# Side-chain replacements in a nanobody against a DUF4878 protein

The target is a DUF4878 domain-containing protein from Bacteroidota.

Target sequence: MTKRIFSIFLIALVFISCNNNEKPTTAIDTGRLFIRTTLDGNFTDAEPLLYKDTINIELFDSYKNFYNSHISEADKKSYKESDYTINKYQDLNDSTAVINYSNSYMKKPMEVKIIRDKGEWKIDFKHTSAGNTSN

Starting nanobody, numbered sequentially rather than by an antibody scheme: QVQLQESGGGLVQAGGSLRLSCKASGISSTAAMTTWYRQAPGKERELVALIIGNLFAETVDSVKGRFTISRDNVQNTVYLEMNNLKPEDTAVYYCNALDSDDDEKYWGQGTQVTVSS

Modelled complex:
Amino acid sequence: MTKRIFSIFLIALVFISCNNNEKPTTAIDTGRLFIRTTLDGNFTDAEPLLYKDTINIELFDSYKNFYNSHISEADKKSYKESDYTINKYQDLNDSTAVINYSNSYMKKPMEVKIIRDKGEWKIDFKHTSAGNTSN
Amino acid sequence: QVQLQESGGGLVQAGGSLRLSCKASGISSTAAMTTWYRQAPGKERELVALIIGNLFAETVDSVKGRFTISRDNVQNTVYLEMNNLKPEDTAVYYCNALDSDDDEKYWGQGTQVTVSS
């Protein structure tokens, strides 16, 4: 009888501790989480961060499917083991920010645009960098 | 209207190199995503490489280390650099671009790559 009470108590402690970091509250932390989850190939945790318009959904699904189906396990491991460096962070206005970053595996500059939607920060996956001429 | 034009194909001996271009015209927007496909005679069209904005650029495993996809945003052009070409790389190569302005996909007409042994 005492062993079962102890086991129930341990299970309850595990459940209490598992939910602390559900969503970021700032643009930069939203970007950091998106970068880390996509490097990890954890598209389940990356997808809720996405601003879900038609183009962003299609781009994200294409990225996910390519990663899962066309990248070797060795390259997936290299992405998962990589770190990243934020090269530049810009608040463009009250509702828009951009992160320029590099990961230690590919080492090339990349960009993530973050927009405010209904009080939450979301990834605008379709954005091209400020160095691009497209609107 | 958006138009895509592939160029840079041709006949090359095995071990040689080609650089394909996919130039977009008709609107100044940069494509949100560009994909290279290839189709050999009697085969299904197959994915070769994908580039999404400044975020992601990769080739499929079968051509990794030999092919590289890149973008020139000023020229509105996506490149496929193909090195150490093999006879099995012989195909018509097509680019496909997703235009973020009208949410439409556009195809080029294709460029022939022929690799002789």

All structures and binding effects here are computed, not measured, and may be mistaken.

## Step 1: F56W + K105E

In the starting design, our first reference, F56 in CDR2 lies against target Y63 and F66, and K105 in CDR3 forms a salt bridge with target E58. Replacing both ranks far worse.

W56 leaves target F66 and reaches F34, T38, M110 and F125, while E105 finds no lasting partner. Losing the salt bridge and fitting in a larger ring could each be costly.

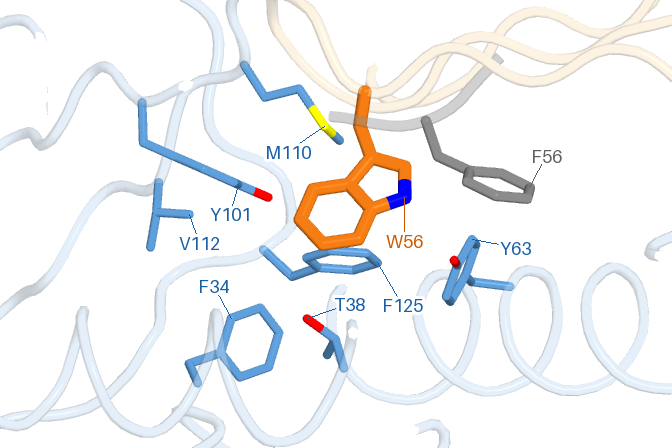
F56W near target F34, T38, Y63 and F125, with the old side chain gray, the new one orange and target residues blue. Throughout, dashed lines are the polar contacts of just the one model drawn; the text follows the consensus of the predictions, so the two can differ.

## Step 2: A32P + F56I

A32 in CDR1 touches target L59, and binder F56 spans target Y63 and F66. Predicted affinity is higher, and this variant becomes the reference.

P32 adds target K126, I56 keeps only target Y63, and binder L98 gains target I55. Proline may steady CDR1, though its effect cannot be separated from the isoleucine's.

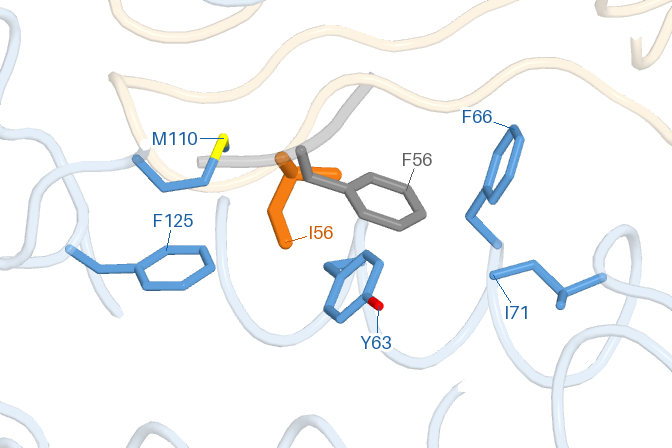
F56I beside target Y63, F66 and I71.

## Step 3: G53A + L98S

G53 in CDR2 grazes target K126 to T128, and L98 in CDR3 rests on target I55 and E58. The pair is predicted to impair binding severely.

The nanobody cannot be placed reliably. Serine probably gives up useful hydrophobic packing, but the alanine may also contribute.

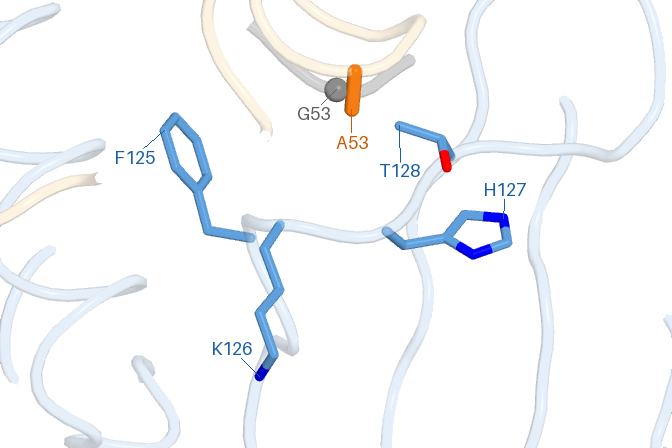
G53A laid onto the reference pose, beside target F125 to T128.

## Step 4: P32I + L55F + T59K

Binder P32 contacts target L59 and K126. In CDR2, L55 sits against target Y101, V112 and F125, while T59 brushes target F66 and H70. This combination ranks far below the reference.

No dependable binding mode emerges, so contacts cannot tell us which replacement is responsible.

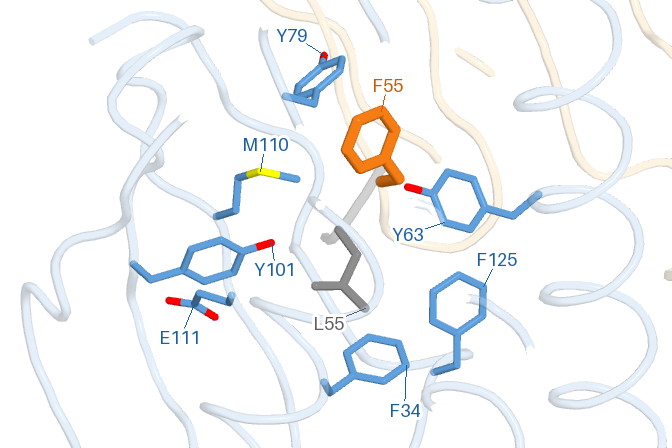
L55F among target F34, Y63, Y101 and F125.

## Step 5: L50F + I56A

In CDR2, L50 leans on target F66 and I56 on target Y63. The modelled interaction gets much weaker.

The binder's position is now uncertain. Phenylalanine might crowd the target helix, while alanine would cover less of its aromatic surface.

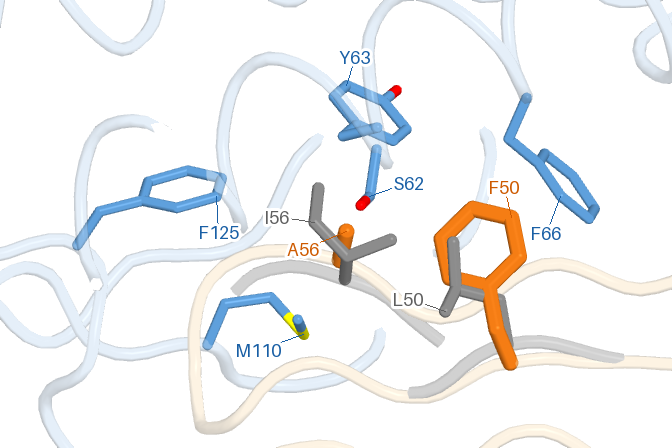
L50F + I56A superposed on the reference pose, near target S62, Y63 and F66.

## Step 6: I51F + L55E

I51 in CDR2 makes no persistent target contact, whereas L55 meets target Y101, V112 and F125. Predicted affinity is much lower.

F51 still has no steady partner, but the binder shifts. E55 now lies along target M110 and T128 to A130, hydrogen bonding to the backbone of E111 and A130, and binder N54 loses its backbone bond to target E111. A carboxylate likely suits the leucine's hydrophobic site poorly, although F51 could also distort the loop.

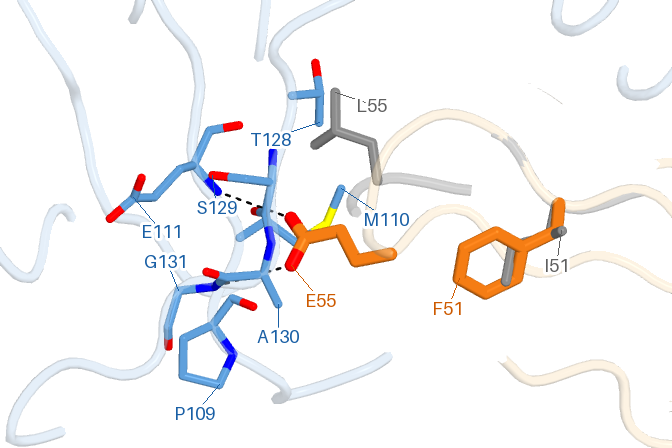
I51F + L55E near target M110, E111 and T128 to A130, with the old binder laid onto the new pose.

## Step 7: L50P + G53Q

Binder L50 contacts target F66, and binder G53 skims target K126 to T128. The variant ranks far worse.

There is no trustworthy complex to inspect. Proline could disrupt the strand leading into CDR2, and glutamine may be too long to fit beside the target loop.

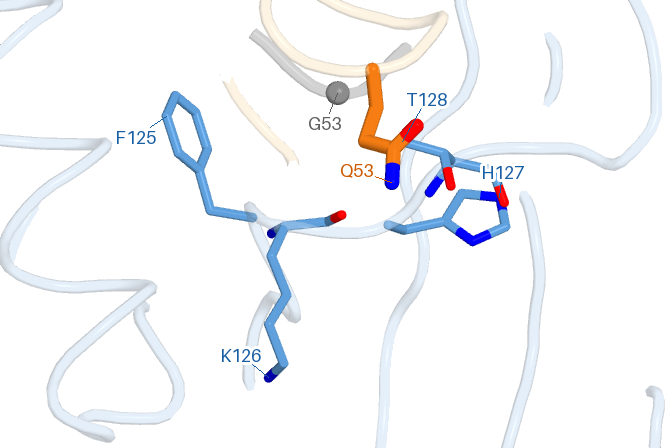
G53Q overlaid on the reference pose, next to target F125 to T128.

## Step 8: I52L + G53S + D103Y

I52 in CDR2 nestles among target L59, Y63 and F125, and its neighbour G53 lightly touches target K126 to T128. D103 in CDR3 meets target I55, near the like charge of target E58. Together the replacements are predicted to impair binding greatly.

S53 hydrogen bonds to the backbone of target K126 and Y103 adds target T54, but L52 loses target Y63. Binder N54 also loses its backbone bond to target E111, suggesting that CDR2 sits less well despite the new contacts.

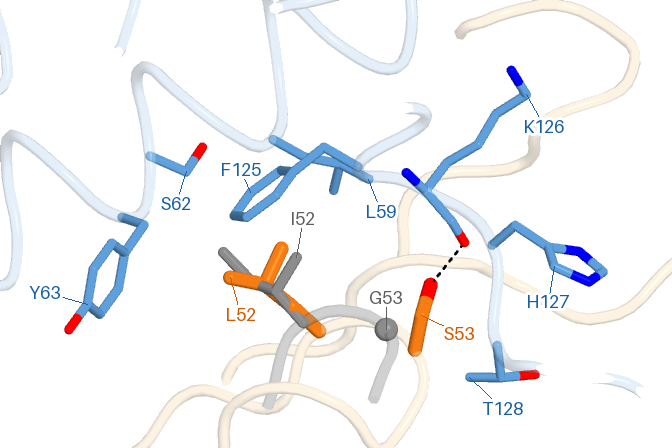
I52L + G53S with target L59, Y63, F125 and K126.

## Step 9: G53S + D103E

Again, binder G53 starts at the edge of target K126 to T128, and binder D103 on target I55, near target E58. The modelled interaction gets stronger, and both replacements carry forward.

S53 hydrogen bonds to the backbone of target F125. E103 touches target T54 and I55, and its extra length may move its charge away from target E58. Either could help. Since serine is accommodated here, the loss in step 8 probably involves I52L, D103Y or their combination with it.

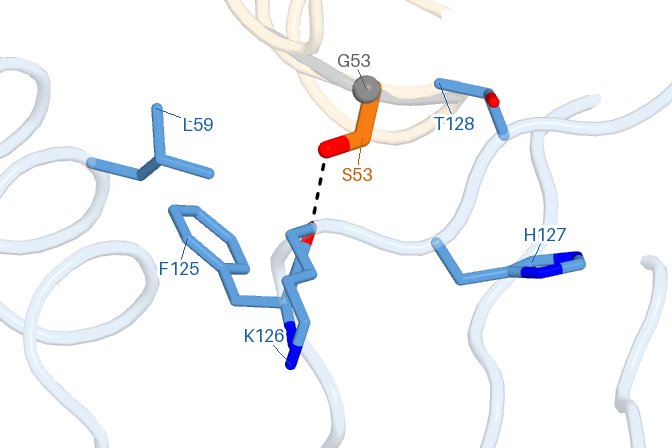
G53S alongside target L59 and F125 to T128.

## Step 10: P32N + E58Q + K105S

Binder P32 rests on target L59 and K126. The binder's own E58, in CDR2, touches target F66 and hydrogen bonds to target Y79, while binder K105 pairs with target E58. Predicted affinity falls sharply.

The complex is poorly defined. Serine cannot make the salt bridge, a possible link with step 1, but the other replacements may matter as much.

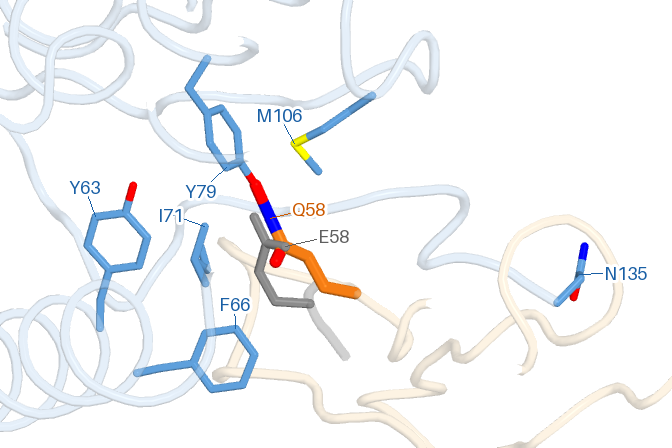
Binder E58Q near target F66, I71 and Y79.

## Step 11: T30A + I52G

T30 in CDR1 hydrogen bonds to target T128, and binder I52 fits against target L59, Y63 and F125. The result ranks far worse than the reference.

The nanobody docks differently, with A30 on target E58 and G52 scarcely reaching target F66. Removing both a hydroxyl and a central hydrophobic side chain plausibly leaves the original arrangement without enough support.

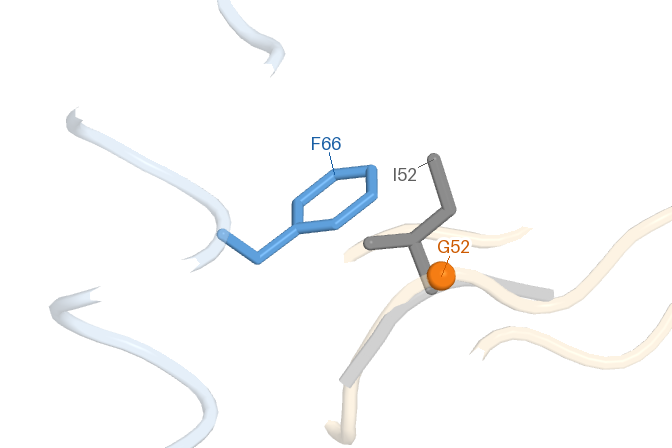
I52G and target F66, with the old binder superposed on the new pose.

## Step 12: I52V + L55F + I56F

Within CDR2, I52 touches target L59, Y63 and F125; L55 touches target Y101, E111, V112 and F125; and I56 touches target Y63. The set is predicted to improve binding and becomes the reference.

V52 gives up target Y63, which F55 picks up along with target F34 and T38. The restored F56 covers target Y63, F66 and I71. The rings seem to fill this aromatic surface better, perhaps helped by the smaller valine. L55F also appeared in step 4, so its companions evidently matter.

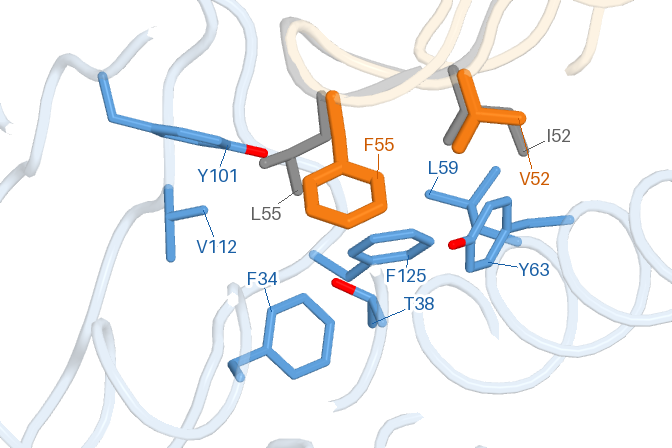
I52V + L55F amid target F34, T38, L59, Y63 and F125.

## Step 13: S53T + S100R + K105R

Binder S53 bonds to the backbone of target F125. In CDR3, S100 just reaches target I55 and K105 pairs with target E58. Predicted affinity is about the same, so the reference stays.

T53 lies along target K126 to T128 without the hydrogen bond. R100 contacts target I55 and K126, and R105 keeps the salt bridge while bonding to target S62. Binder P32 and N54 lose some packing, so gains and losses may cancel.

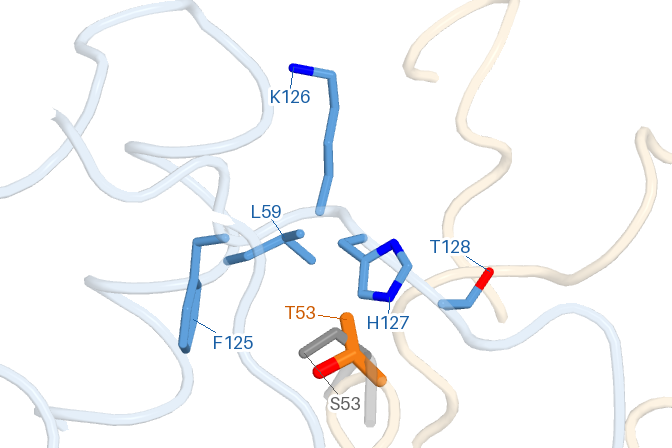
S53T next to target L59 and F125 to T128.

## Step 14: F55Y + F56Y

Binder F55 sits among target F34, T38, Y63, V112 and F125, and binder F56 against target Y63, F66 and I71. The variant ranks about level with the reference and is not kept.

Y55 retains its neighbours, adds target Y101 and hydrogen bonds to target T38, while Y56 loses target I71. Both sites appear to have room for a hydroxyl, without net benefit from the pair.

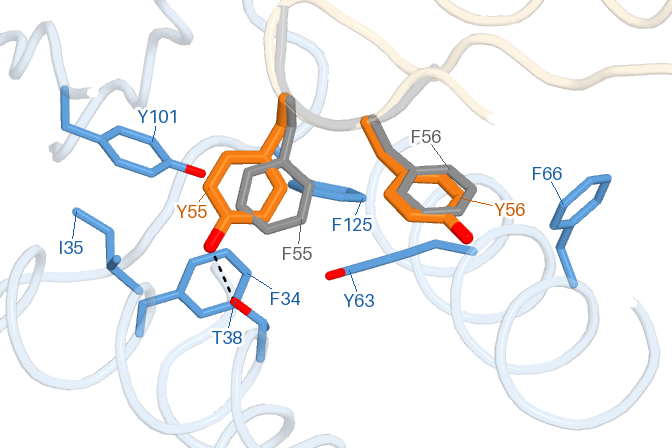
F55Y + F56Y with target F34, T38, Y63, F66 and Y101.

## Step 15: M33T + N54P

M33 in CDR1 lies on target L59 and S62. N54 in CDR2 pairs backbone to backbone with target E111 and H127, and also hydrogen bonds to target S129. The modelled interaction becomes far weaker.

No reliable placement is found. Proline lacks an amide hydrogen and would likely break that backbone pairing, though shortening M33 may cost packing too.

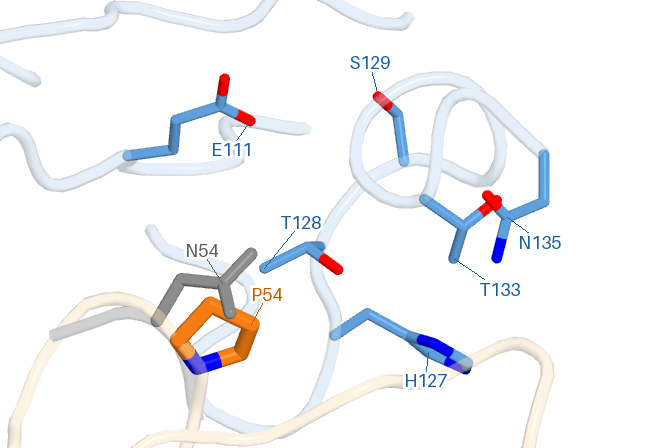
N54P near target E111 and H127 to S129.

## Step 16: L50I + N54L

Binder L50 touches target F66, while binder N54 bonds to target E111, H127 and S129. Predicted binding is essentially unchanged, and the reference is retained.

I50 still meets target F66. L54 loses the bond to target S129 but preserves the backbone pairing and adds packing against target A130. Some hydrogen bonds from framework R71 and N73 disappear. Read alongside step 15, this suggests that the main chain at binder position 54 matters more than the side-chain amide.

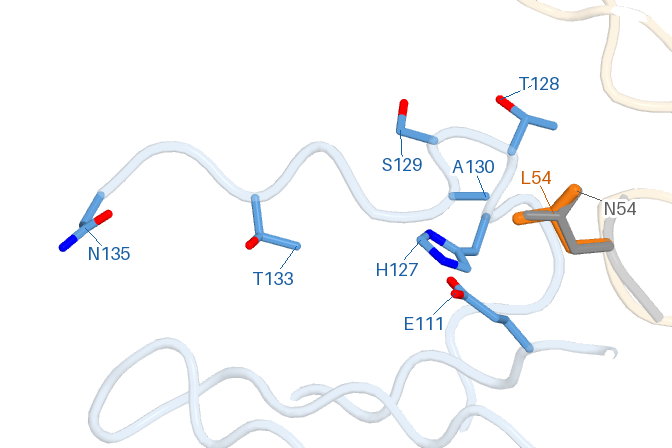
N54L beside target E111 and H127 to A130.

## Step 17: L50P + L98F

Binder L50 rests on target F66, and binder L98 on target I55. With both replaced, predicted affinity is far lower.

The binding geometry is too uncertain to interpret. Proline at 50 also accompanied the loss in step 7, consistent with a disturbed strand, but the bulkier F98 cannot be excluded.

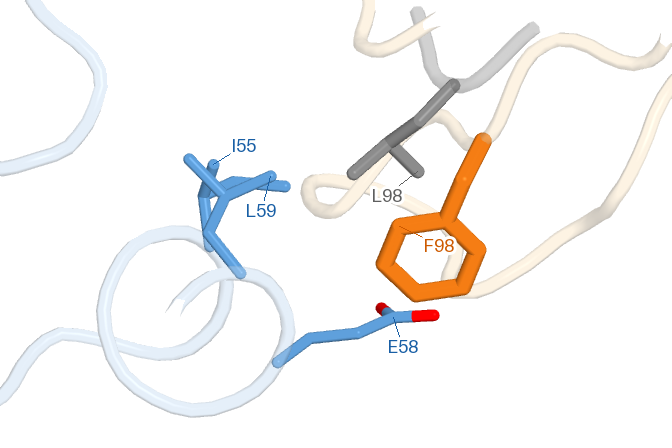
L98F laid onto the reference pose, by target I55, E58 and L59.

## The resulting design and what the target favors

The best design comes from step 12 and ranks far better than the start. It carries A32P + I52V + G53S + L55F + D103E, with position 56 back to phenylalanine.

Final sequence: QVQLQESGGGLVQAGGSLRLSCKASGISSTAPMTTWYRQAPGKERELVALIVSNFFAETVDSVKGRFTISRDNVQNTVYLEMNNLKPEDTAVYYCNALDSDDEEKYWGQGTQVTVSS

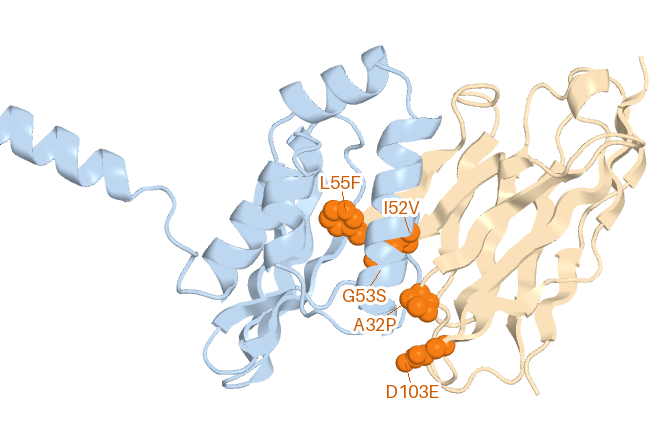
The final complex, with the target pale blue, the binder pale orange and side chains that differ from the start as orange spheres.

The predictions favor an interface centred on CDR2, although every step changes several residues, so individual preferences remain inferences. The target surface around F34, L59, Y63, F66 and F125 suits aromatic rings at binder positions 55 and 56, valine or isoleucine at 52, and leucine or isoleucine at 50. Between these, serine at 53 can hydrogen bond to the target backbone, and position 54 appears to need a main chain able to pair with target E111 and H127.

Around that core, the favored designs place P32 and M33 against target L59, L98 and E103 against target I55, and lysine or arginine at 105 opposite target E58. Binder E58 keeps its hydrogen bond to target Y79. The framework adds contacts that no step tests, including V60 on target F66 and H70, and K64 paired with target D75.

The predictions argue against combinations that put proline at binder position 50 or 54, an acid at 55, or very small side chains at 52, 56 or 98, and against those that remove the positive charge at 105.